# Shaping a nanobody against a VapC45 PIN-like domain

The starting design is a nanobody of 112 residues, and it has no settled way of sitting on its target, a VapC45 PIN-like domain-containing protein from Micromonosporaceae. Every structure and binding outcome here is a computed prediction, and none comes from an experiment.

Target sequence: MRPEFLADRNLGKRVVQVLRAAGESVHTLADVFGEGNAQGVEDESWISYAGSRNWVALTKDRRIRHVTREREAVREHDVMLFALANANLGFADMAGAFLLAMPHIHGICAAKPGGSIWVVQRNGAVERIWPQPREWDLRAWP

Starting nanobody: EVQLVESGGGLVQAGGSLRLSCVASGITLGNRTMAWYRQPPGNERDWVATIIGGMLLYADSVKGRFTVSRDNAKNTLYLQMNSLEPEDTATYYCWDYKFNIWGQGTLVTVSS

A model of the two together, with the target as the first chain:
């Protein structure tokens, strides 16, 4: 089954438009709560909502990897979250990074790893950063 | 079987131009999402340009110098590269988003 995504407001409309044009099912907070209401949604609220729908979270906010409350929401609601490694990319580079990574993201989602945070690199690499992988998990697992 | 085959690479002097071709077989290009990537010697693969739903997106490093186009009669994606610089030296790859299929690449060497 193909994943459905919920995009954080920080990704911007143009990134969402590119992902949708590629055939990805991407929802926004404006879709969910209405245009004027999306601005006030707290990070843990949108994460809990993504979990209630079995949606996969996309963001550029690297802070979510370090903030205990948001991290706890990811674990509690069993949400897979993918964050760009570089929050300062222009719109086209952000979209390109997600597009290139999307086959890997689909594979990760199909494996159903549970609540987890992943970093998406500009070159399409995707690595889990939370829960922290053990050393032997980082090697090619036979 | 779906295949992408790049061609048109070679040695060119700085300031020169090349046109790369990516011929597809087993699929019809149509309006498919496709991209060009490049891998400079000893470096990571780097995004160059994407064609998606009538949009053309370019990396900042190539904007204004490179142009993507598509000829559906020839089932071919093109990358026109102008004002080439030594930093453009790389193996250039064509990529199809839907099938996640890469071509074998074509080497471009830009000399001073």
């Amino acid at each position: 089954m193909r994943p459905e995504f919920l995009a954080d407001r920080n990704l911007g409309k143009r990134v969402v438009q590119v992902l949708r044009a590629a055939g990805e099912s991407v929802h926004t907070l404006a879709d969910v709560f209405g245009e004027g209401n999306a601005q006030g949604v707290e990070d843990e609220s949108w994460i809990s909502y993504a979990g209630s729908r079995n949606w996969v979270a996309l963001t550029k906010d690297r802070r979510i990897r370090h903030v205990t409350r948001e991290r706890e929401a990811v674990r509690e609601h069993d949400v897979m979250l993918f964050a760009l490694a570089n929050a300062n990319l222009g719109f086209a580079d952000m979209a390109g990074a997600f597009l290139l990574a999307m086959p890997h993201i689909h594979g990760i989602c199909a494996a159903k790893p549970g609540g987890s945070i992943w970093v998406v690199q500009r070159n399409g690499a995707v690595e889990r950063i939370w829960p922290q992988p053990r050393e032997w998990d980082l090697r090619a697992w036979p | 079987e779906v295949q992408l085959v790049e061609s048109g690479g070679g040695l060119v002097q700085a300031g020169g131009s090349l046109r790369l071709s990516c011929v597809a077989s087993g699929i019809t290009l149509g309006n498919r999402t496709m991209a060009w990537y490049r891998q400079p010697p000893g470096n990571e693969r780097d995004w160059v340009a994407t064609i998606i739903g009538g949009m053309l997106l370019y990396a900042d490093s190539v904007k204004g110098r490179f142009t993507v186009s598509r000829d559906n009669a020839k089932n071919t994606l093109y990358l026109q590269m102008n004002s080439l610089e030594p930093e453009d030296t790389a193996t250039y790859y064509c990529w199809d988003y839907k099938f996640n299929i890469w071509g074998q690449g074509t080497l471009v060497t830009v000399s001073s």

Residues are numbered sequentially along each chain, without an antibody numbering scheme. Each variant changes the binder and is compared with the parent, the best design up to that point.

## The CDR3 loop

Suppose the parent acquires Y97K, in CDR3. Which way does binding move?

Result: Downward, the prediction says. The binder's aromatic Tyr97 becomes a flexible, positively charged lysine. Neither design has a dependable placement on the target, so no particular contact can be blamed. The starting design remains the parent.

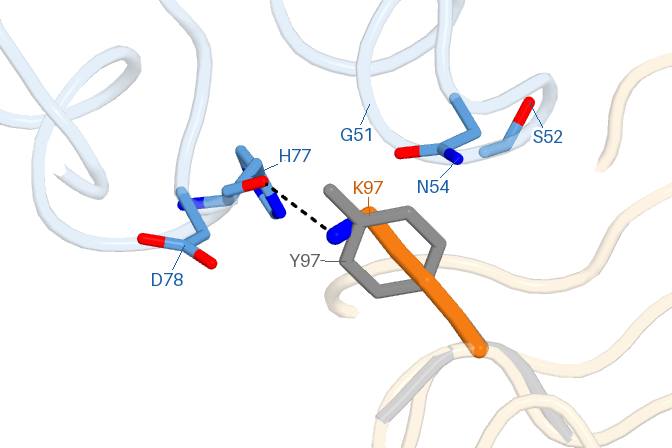
Y97K, with the old binder laid onto the new pose, shows the old side chain in gray, the new one in orange, and target Gly51, Ser52, Asn54, His77 and Asp78 in blue. These views use one predicted model apiece and draw its polar contacts as dashes; the text goes by what most predictions agree on, which may be fewer bonds.

Should Y97F, at the same position, be considered a downgrade?

Result: Yes, a predicted downgrade. Phenylalanine keeps the ring and removes only the hydroxyl. Since lysine also lacks that group, we might suspect that it matters, but the pose is still too uncertain to show a partner for it.

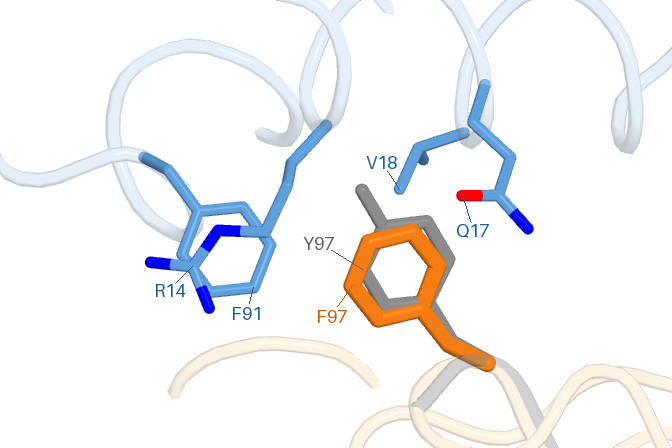
Y97F is shown with target Arg14, Gln17, Val18 and Phe91, the old binder laid onto the new pose.

Does N100S, further along CDR3, compromise recognition of the target?

Result: Yes, modelled recognition suffers. Serine is polar like the binder's Asn100, but shorter and without the amide. With no reliable pose before or after, contacts cannot explain the loss.

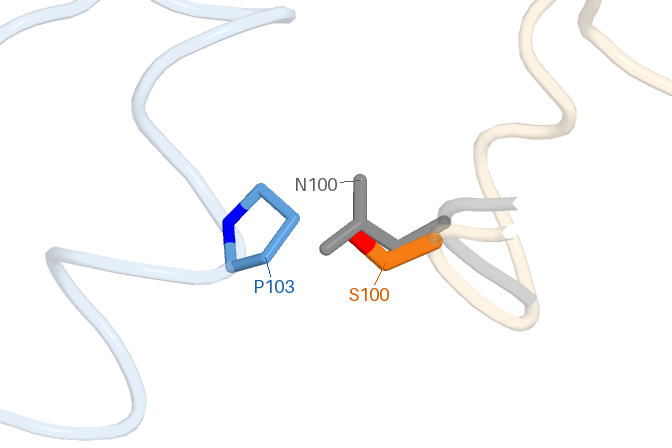
N100S is shown with target Pro103.

Does Y97E leave the target bound more firmly than the parent does?

Result: No, less firmly by prediction, and the binder still finds no settled position. A positive charge, a negative charge and a plain ring have now each fared worse than Tyr97. A reasonable inference is that ring and hydroxyl are useful together.

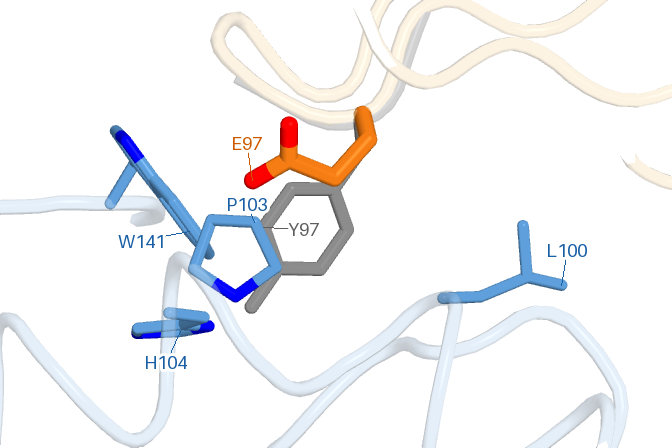
Y97E is shown with target Leu100, Pro103, His104 and Trp141, the old binder laid onto the new pose.

## Hydrophobic positions in CDR2 and CDR3

In what direction, if any, does L57I in CDR2 move binding?

Result: Downward, as computed. Isoleucine has the same atoms as the binder's Leu57 but branches closer to the backbone. Shape may therefore matter here, although neither pose is trustworthy enough to say how.

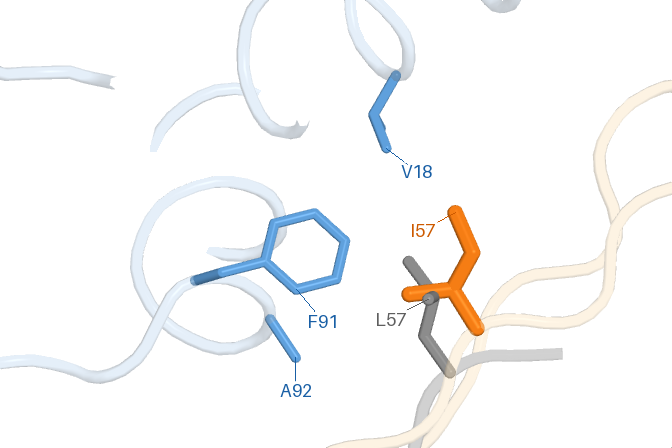
L57I is shown with target Val18, Phe91 and Ala92.

Does M55V, also in CDR2, help or harm?

Result: It harms predicted binding. The binder's long, pliable Met55 becomes a short, branched valine. Lost reach is a possible reason, but the placement remains unresolved and cannot confirm it.

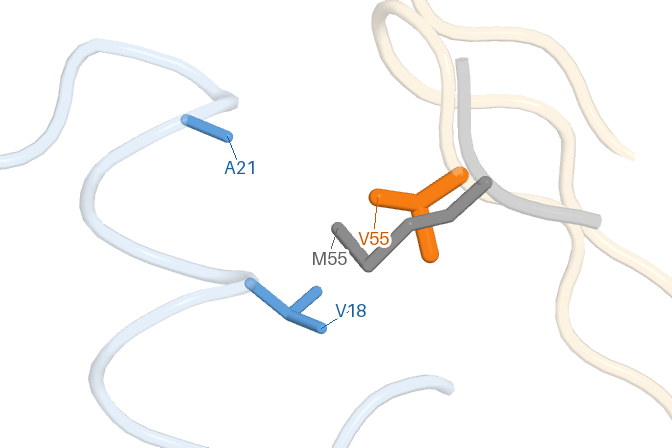
M55V is shown with target Val18 and Ala21.

If the parent takes on W95Y, at the start of CDR3, where does binding go?

Result: Most likely down, according to the model. Tyrosine keeps the binder's position 95 aromatic while offering less surface than tryptophan's fused rings. Once more there is no firm pose from which to read a cause, and the parent is unchanged.

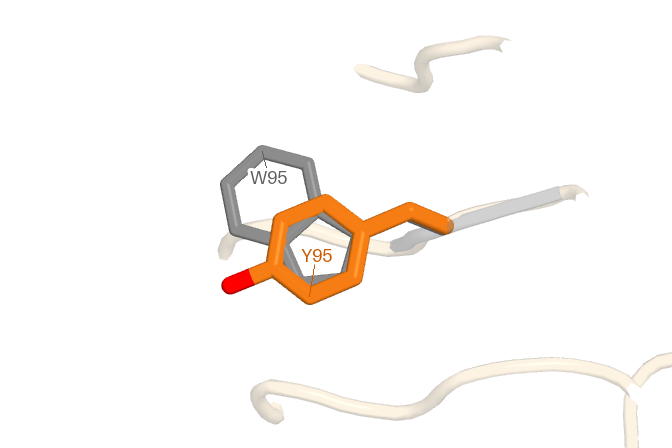
W95Y is shown with the old binder laid onto the new pose and no target residue close enough to draw.

## The CDR2 turn and position 95

Is G53R, in CDR2, a step down from the parent?

Result: No, it is a predicted step up. The binder now adopts a definite pose, in which its Arg53 forms a hydrogen bond to the backbone of target Ala21. Glycine has no side chain, whereas arginine is long and rich in hydrogen-bond donors, so it can find a polar partner even at a residue as plain as alanine. That link may help to locate the binder. G53R is carried forward as the new parent.

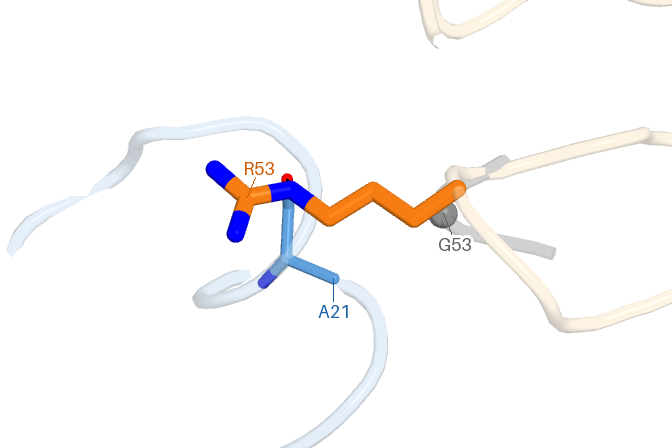
G53R is shown with target Ala21.

Does W95F impair recognition by this new parent?

Result: Yes, predicted recognition is badly impaired. In the parent, the binder's Trp95 rests against target Leu99 and Leu100, and with phenylalanine the binder loses its defined pose altogether. A broad indole suits a pair of greasy leucines. Since tyrosine also fared worse, a single ring probably covers too little of that surface.

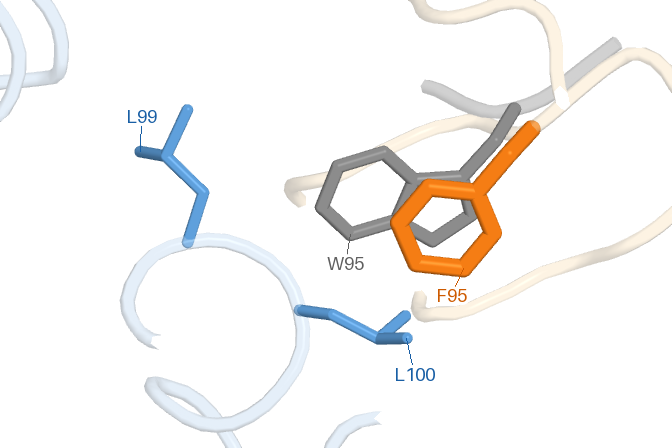
W95F is shown with target Leu99 and Leu100.

Is the target held more firmly with G54D, next door to the binder's Arg53?

Result: Yes, much more firmly in the prediction. Yet neither Gly54 nor Asp54 keeps up any contact with the target, and the binder's Ile52 actually gives up its packing against target Val18. The contacts do not explain the gain. Aspartate can suit tight turns and is less flexible than glycine, so it may steady CDR2, but that is conjecture. The parent now carries G53R/G54D.

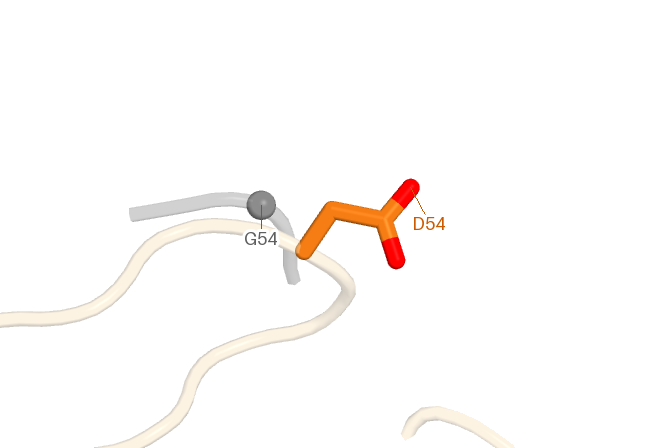
G54D is shown with no target residue close enough to draw.

Which way, if at all, does R53W shift binding?

Result: Sharply downward, by computation. In this parent the binder's Arg53 only grazes target Ala21, and tryptophan does the same. Elsewhere, the binder's framework Asp60 comes close to target Asp93, pairing two negative charges.

The local contacts hardly distinguish the two designs. Still, arginine has outdone both glycine and tryptophan, which suggests that a flexible polar side chain serves here better than bulk alone. Arg53 stays.

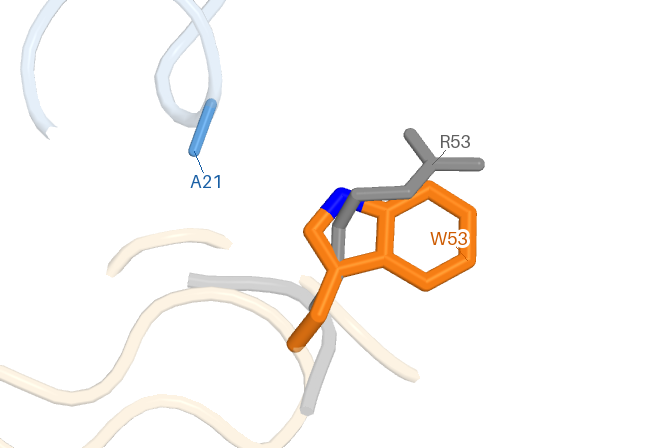
R53W is shown with target Ala21.

Put plainly, is W95E a help or a hindrance?

Result: A severe hindrance to predicted binding. The parent's Trp95 lies against target Leu100, while the glutamate variant no longer settles on the target. A carboxylate is costly to remove from water, and a leucine offers it nothing in return. All the replacements tried here are smaller than tryptophan, consistent with a need for a large hydrophobic face.

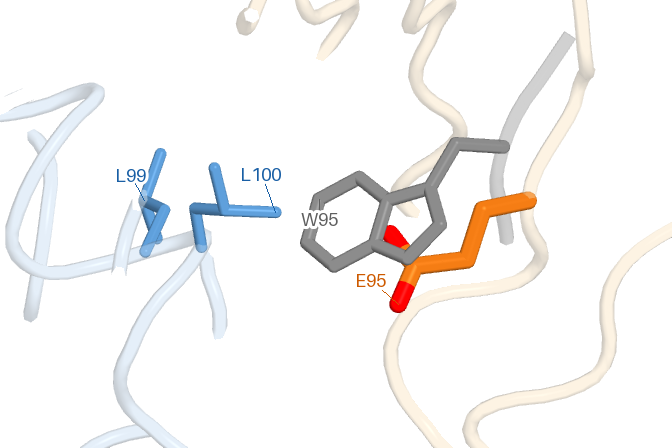
W95E is shown with target Leu99 and Leu100.

## The flanks of CDR2

Imagine the parent with I52R, just before the turn. Does binding rise or fall?

Result: It is expected to fall steeply. The binder's Ile52 nestles against target Ala21 and Ala22, and with arginine there the pose becomes uncertain. Those alanines present small nonpolar side chains, probably a poor setting for a long, charged group. The residue that helps at position 53 is thus unwelcome one position earlier.

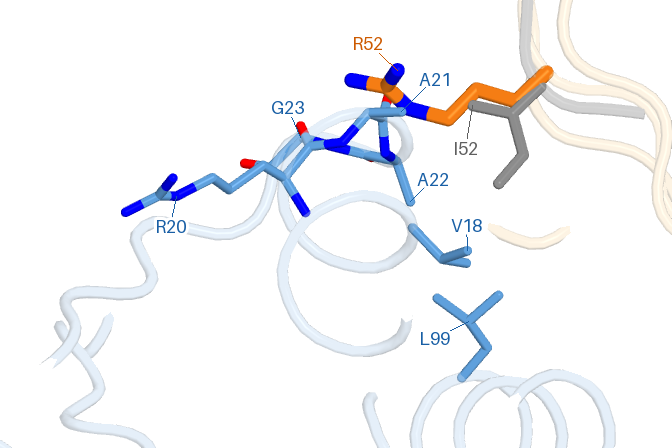
I52R, laid onto the earlier design's pose, is shown with target Val18, Arg20, Ala21, Ala22, Gly23 and Leu99.

Does L57I count as a downgrade when made in the G53R/G54D parent?

Result: Yes, and the predicted downgrade is large. This time we can compare contacts. The binder's Leu57 meets target Val18 and Phe91, whereas isoleucine keeps Val18 but trades Phe91 for Ala92. In the framework, the binder's Trp47 gains contact with target Gly96, and Asp60 approaches target Asp93.

Leucine branches farther from the backbone, which may let it reach the phenylalanine ring. The new contacts apparently do not compensate, and isoleucine has now fared worse in both backgrounds.

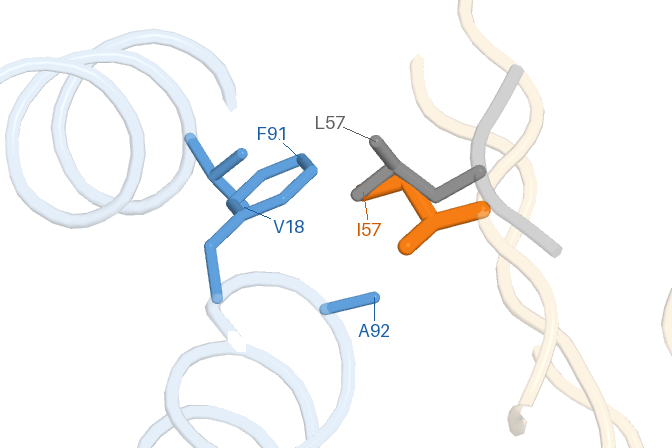
L57I is shown with target Val18, Phe91 and Ala92.

Does I52V weaken recognition of the target?

Result: No, predicted recognition improves greatly. Valine is isoleucine less one carbon, and the binder's Val52 touches the same target residues, Ala21 and Ala22. The unchanged partners do not account for the gain, though a smaller nonpolar side chain may let the loop sit more comfortably, which would also fit the poor showing of arginine.

The binder's Asp60 again moves close to target Asp93. Because this happens in a much better variant as well as in much worse ones, it cannot by itself explain those losses. I52V is kept.

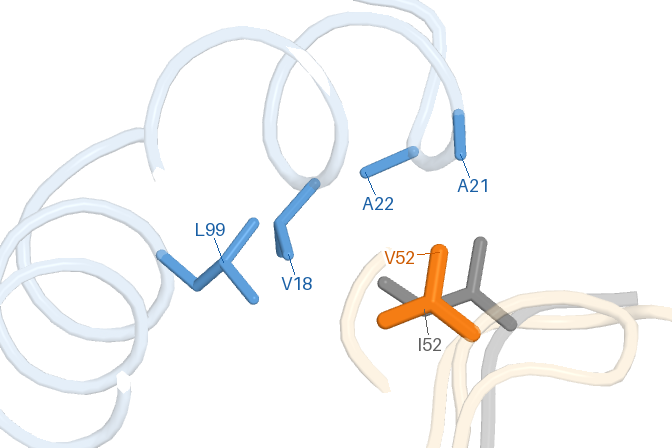
I52V is shown with target Val18, Ala21, Ala22 and Leu99.

## The assembled interface

The best design overall carries I52V/G53R/G54D. It is predicted to bind far better than the start, and its interface is modelled with confidence.

Final nanobody: EVQLVESGGGLVQAGGSLRLSCVASGITLGNRTMAWYRQPPGNERDWVATIVRDMLLYADSVKGRFTVSRDNAKNTLYLQMNSLEPEDTATYYCWDYKFNIWGQGTLVTVSS

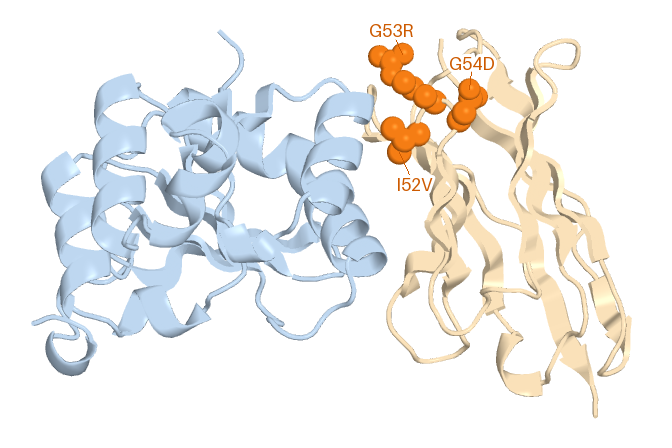
The whole final complex is shown with the target in pale blue, the binder in pale orange, and the side chains that differ from the start as orange spheres.

## What this target wants from a binder

The predictions favor a mostly hydrophobic fit against the target's helices, around Val18 to Ala22 and Phe91 to Pro103, with well-placed hydrogen bonds.

In CDR2, they favor a compact nonpolar residue at position 52, valine above isoleucine, against target Ala21 and Ala22. The binder's Arg53 leans on Ala21 and, in the final model, again hydrogen-bonds to its backbone. Asp54 is preferred to glycine despite having no lasting target contact. The binder's Met55 reaches target Val18, and its Leu57 covers target Val18, Phe91 and Ala92.

In CDR3, the predictions favor the large indole of Trp95 over target Leu99 and Leu100. The binder's Tyr97 lies against target Ala22, Leu99 and Met102 and hydrogen-bonds to Glu24, which may explain the preference for a ring with a hydroxyl. The binder's Asn100 rests on target Pro103. The changes at 55, 97 and 100 were tried only before the pose settled, so those lessons are less secure.

Untested binder positions complete the surface: Thr33 in CDR1 meets target Ala22, framework Tyr37 and Trp102 meet target Leu100, and Trp47 meets target Ala92 and Asp93. The like charges of binder Asp60 and target Asp93 are tolerated, with no evidence that they help.

The predictions argue against the charged residues tried at binder positions 52, 95 and 97, and against tryptophan at 53. They also disfavor seemingly mild changes: a smaller ring at 95, loss of the hydroxyl at 97, a shorter side chain at 55 or 100, and isoleucine in place of leucine at 57.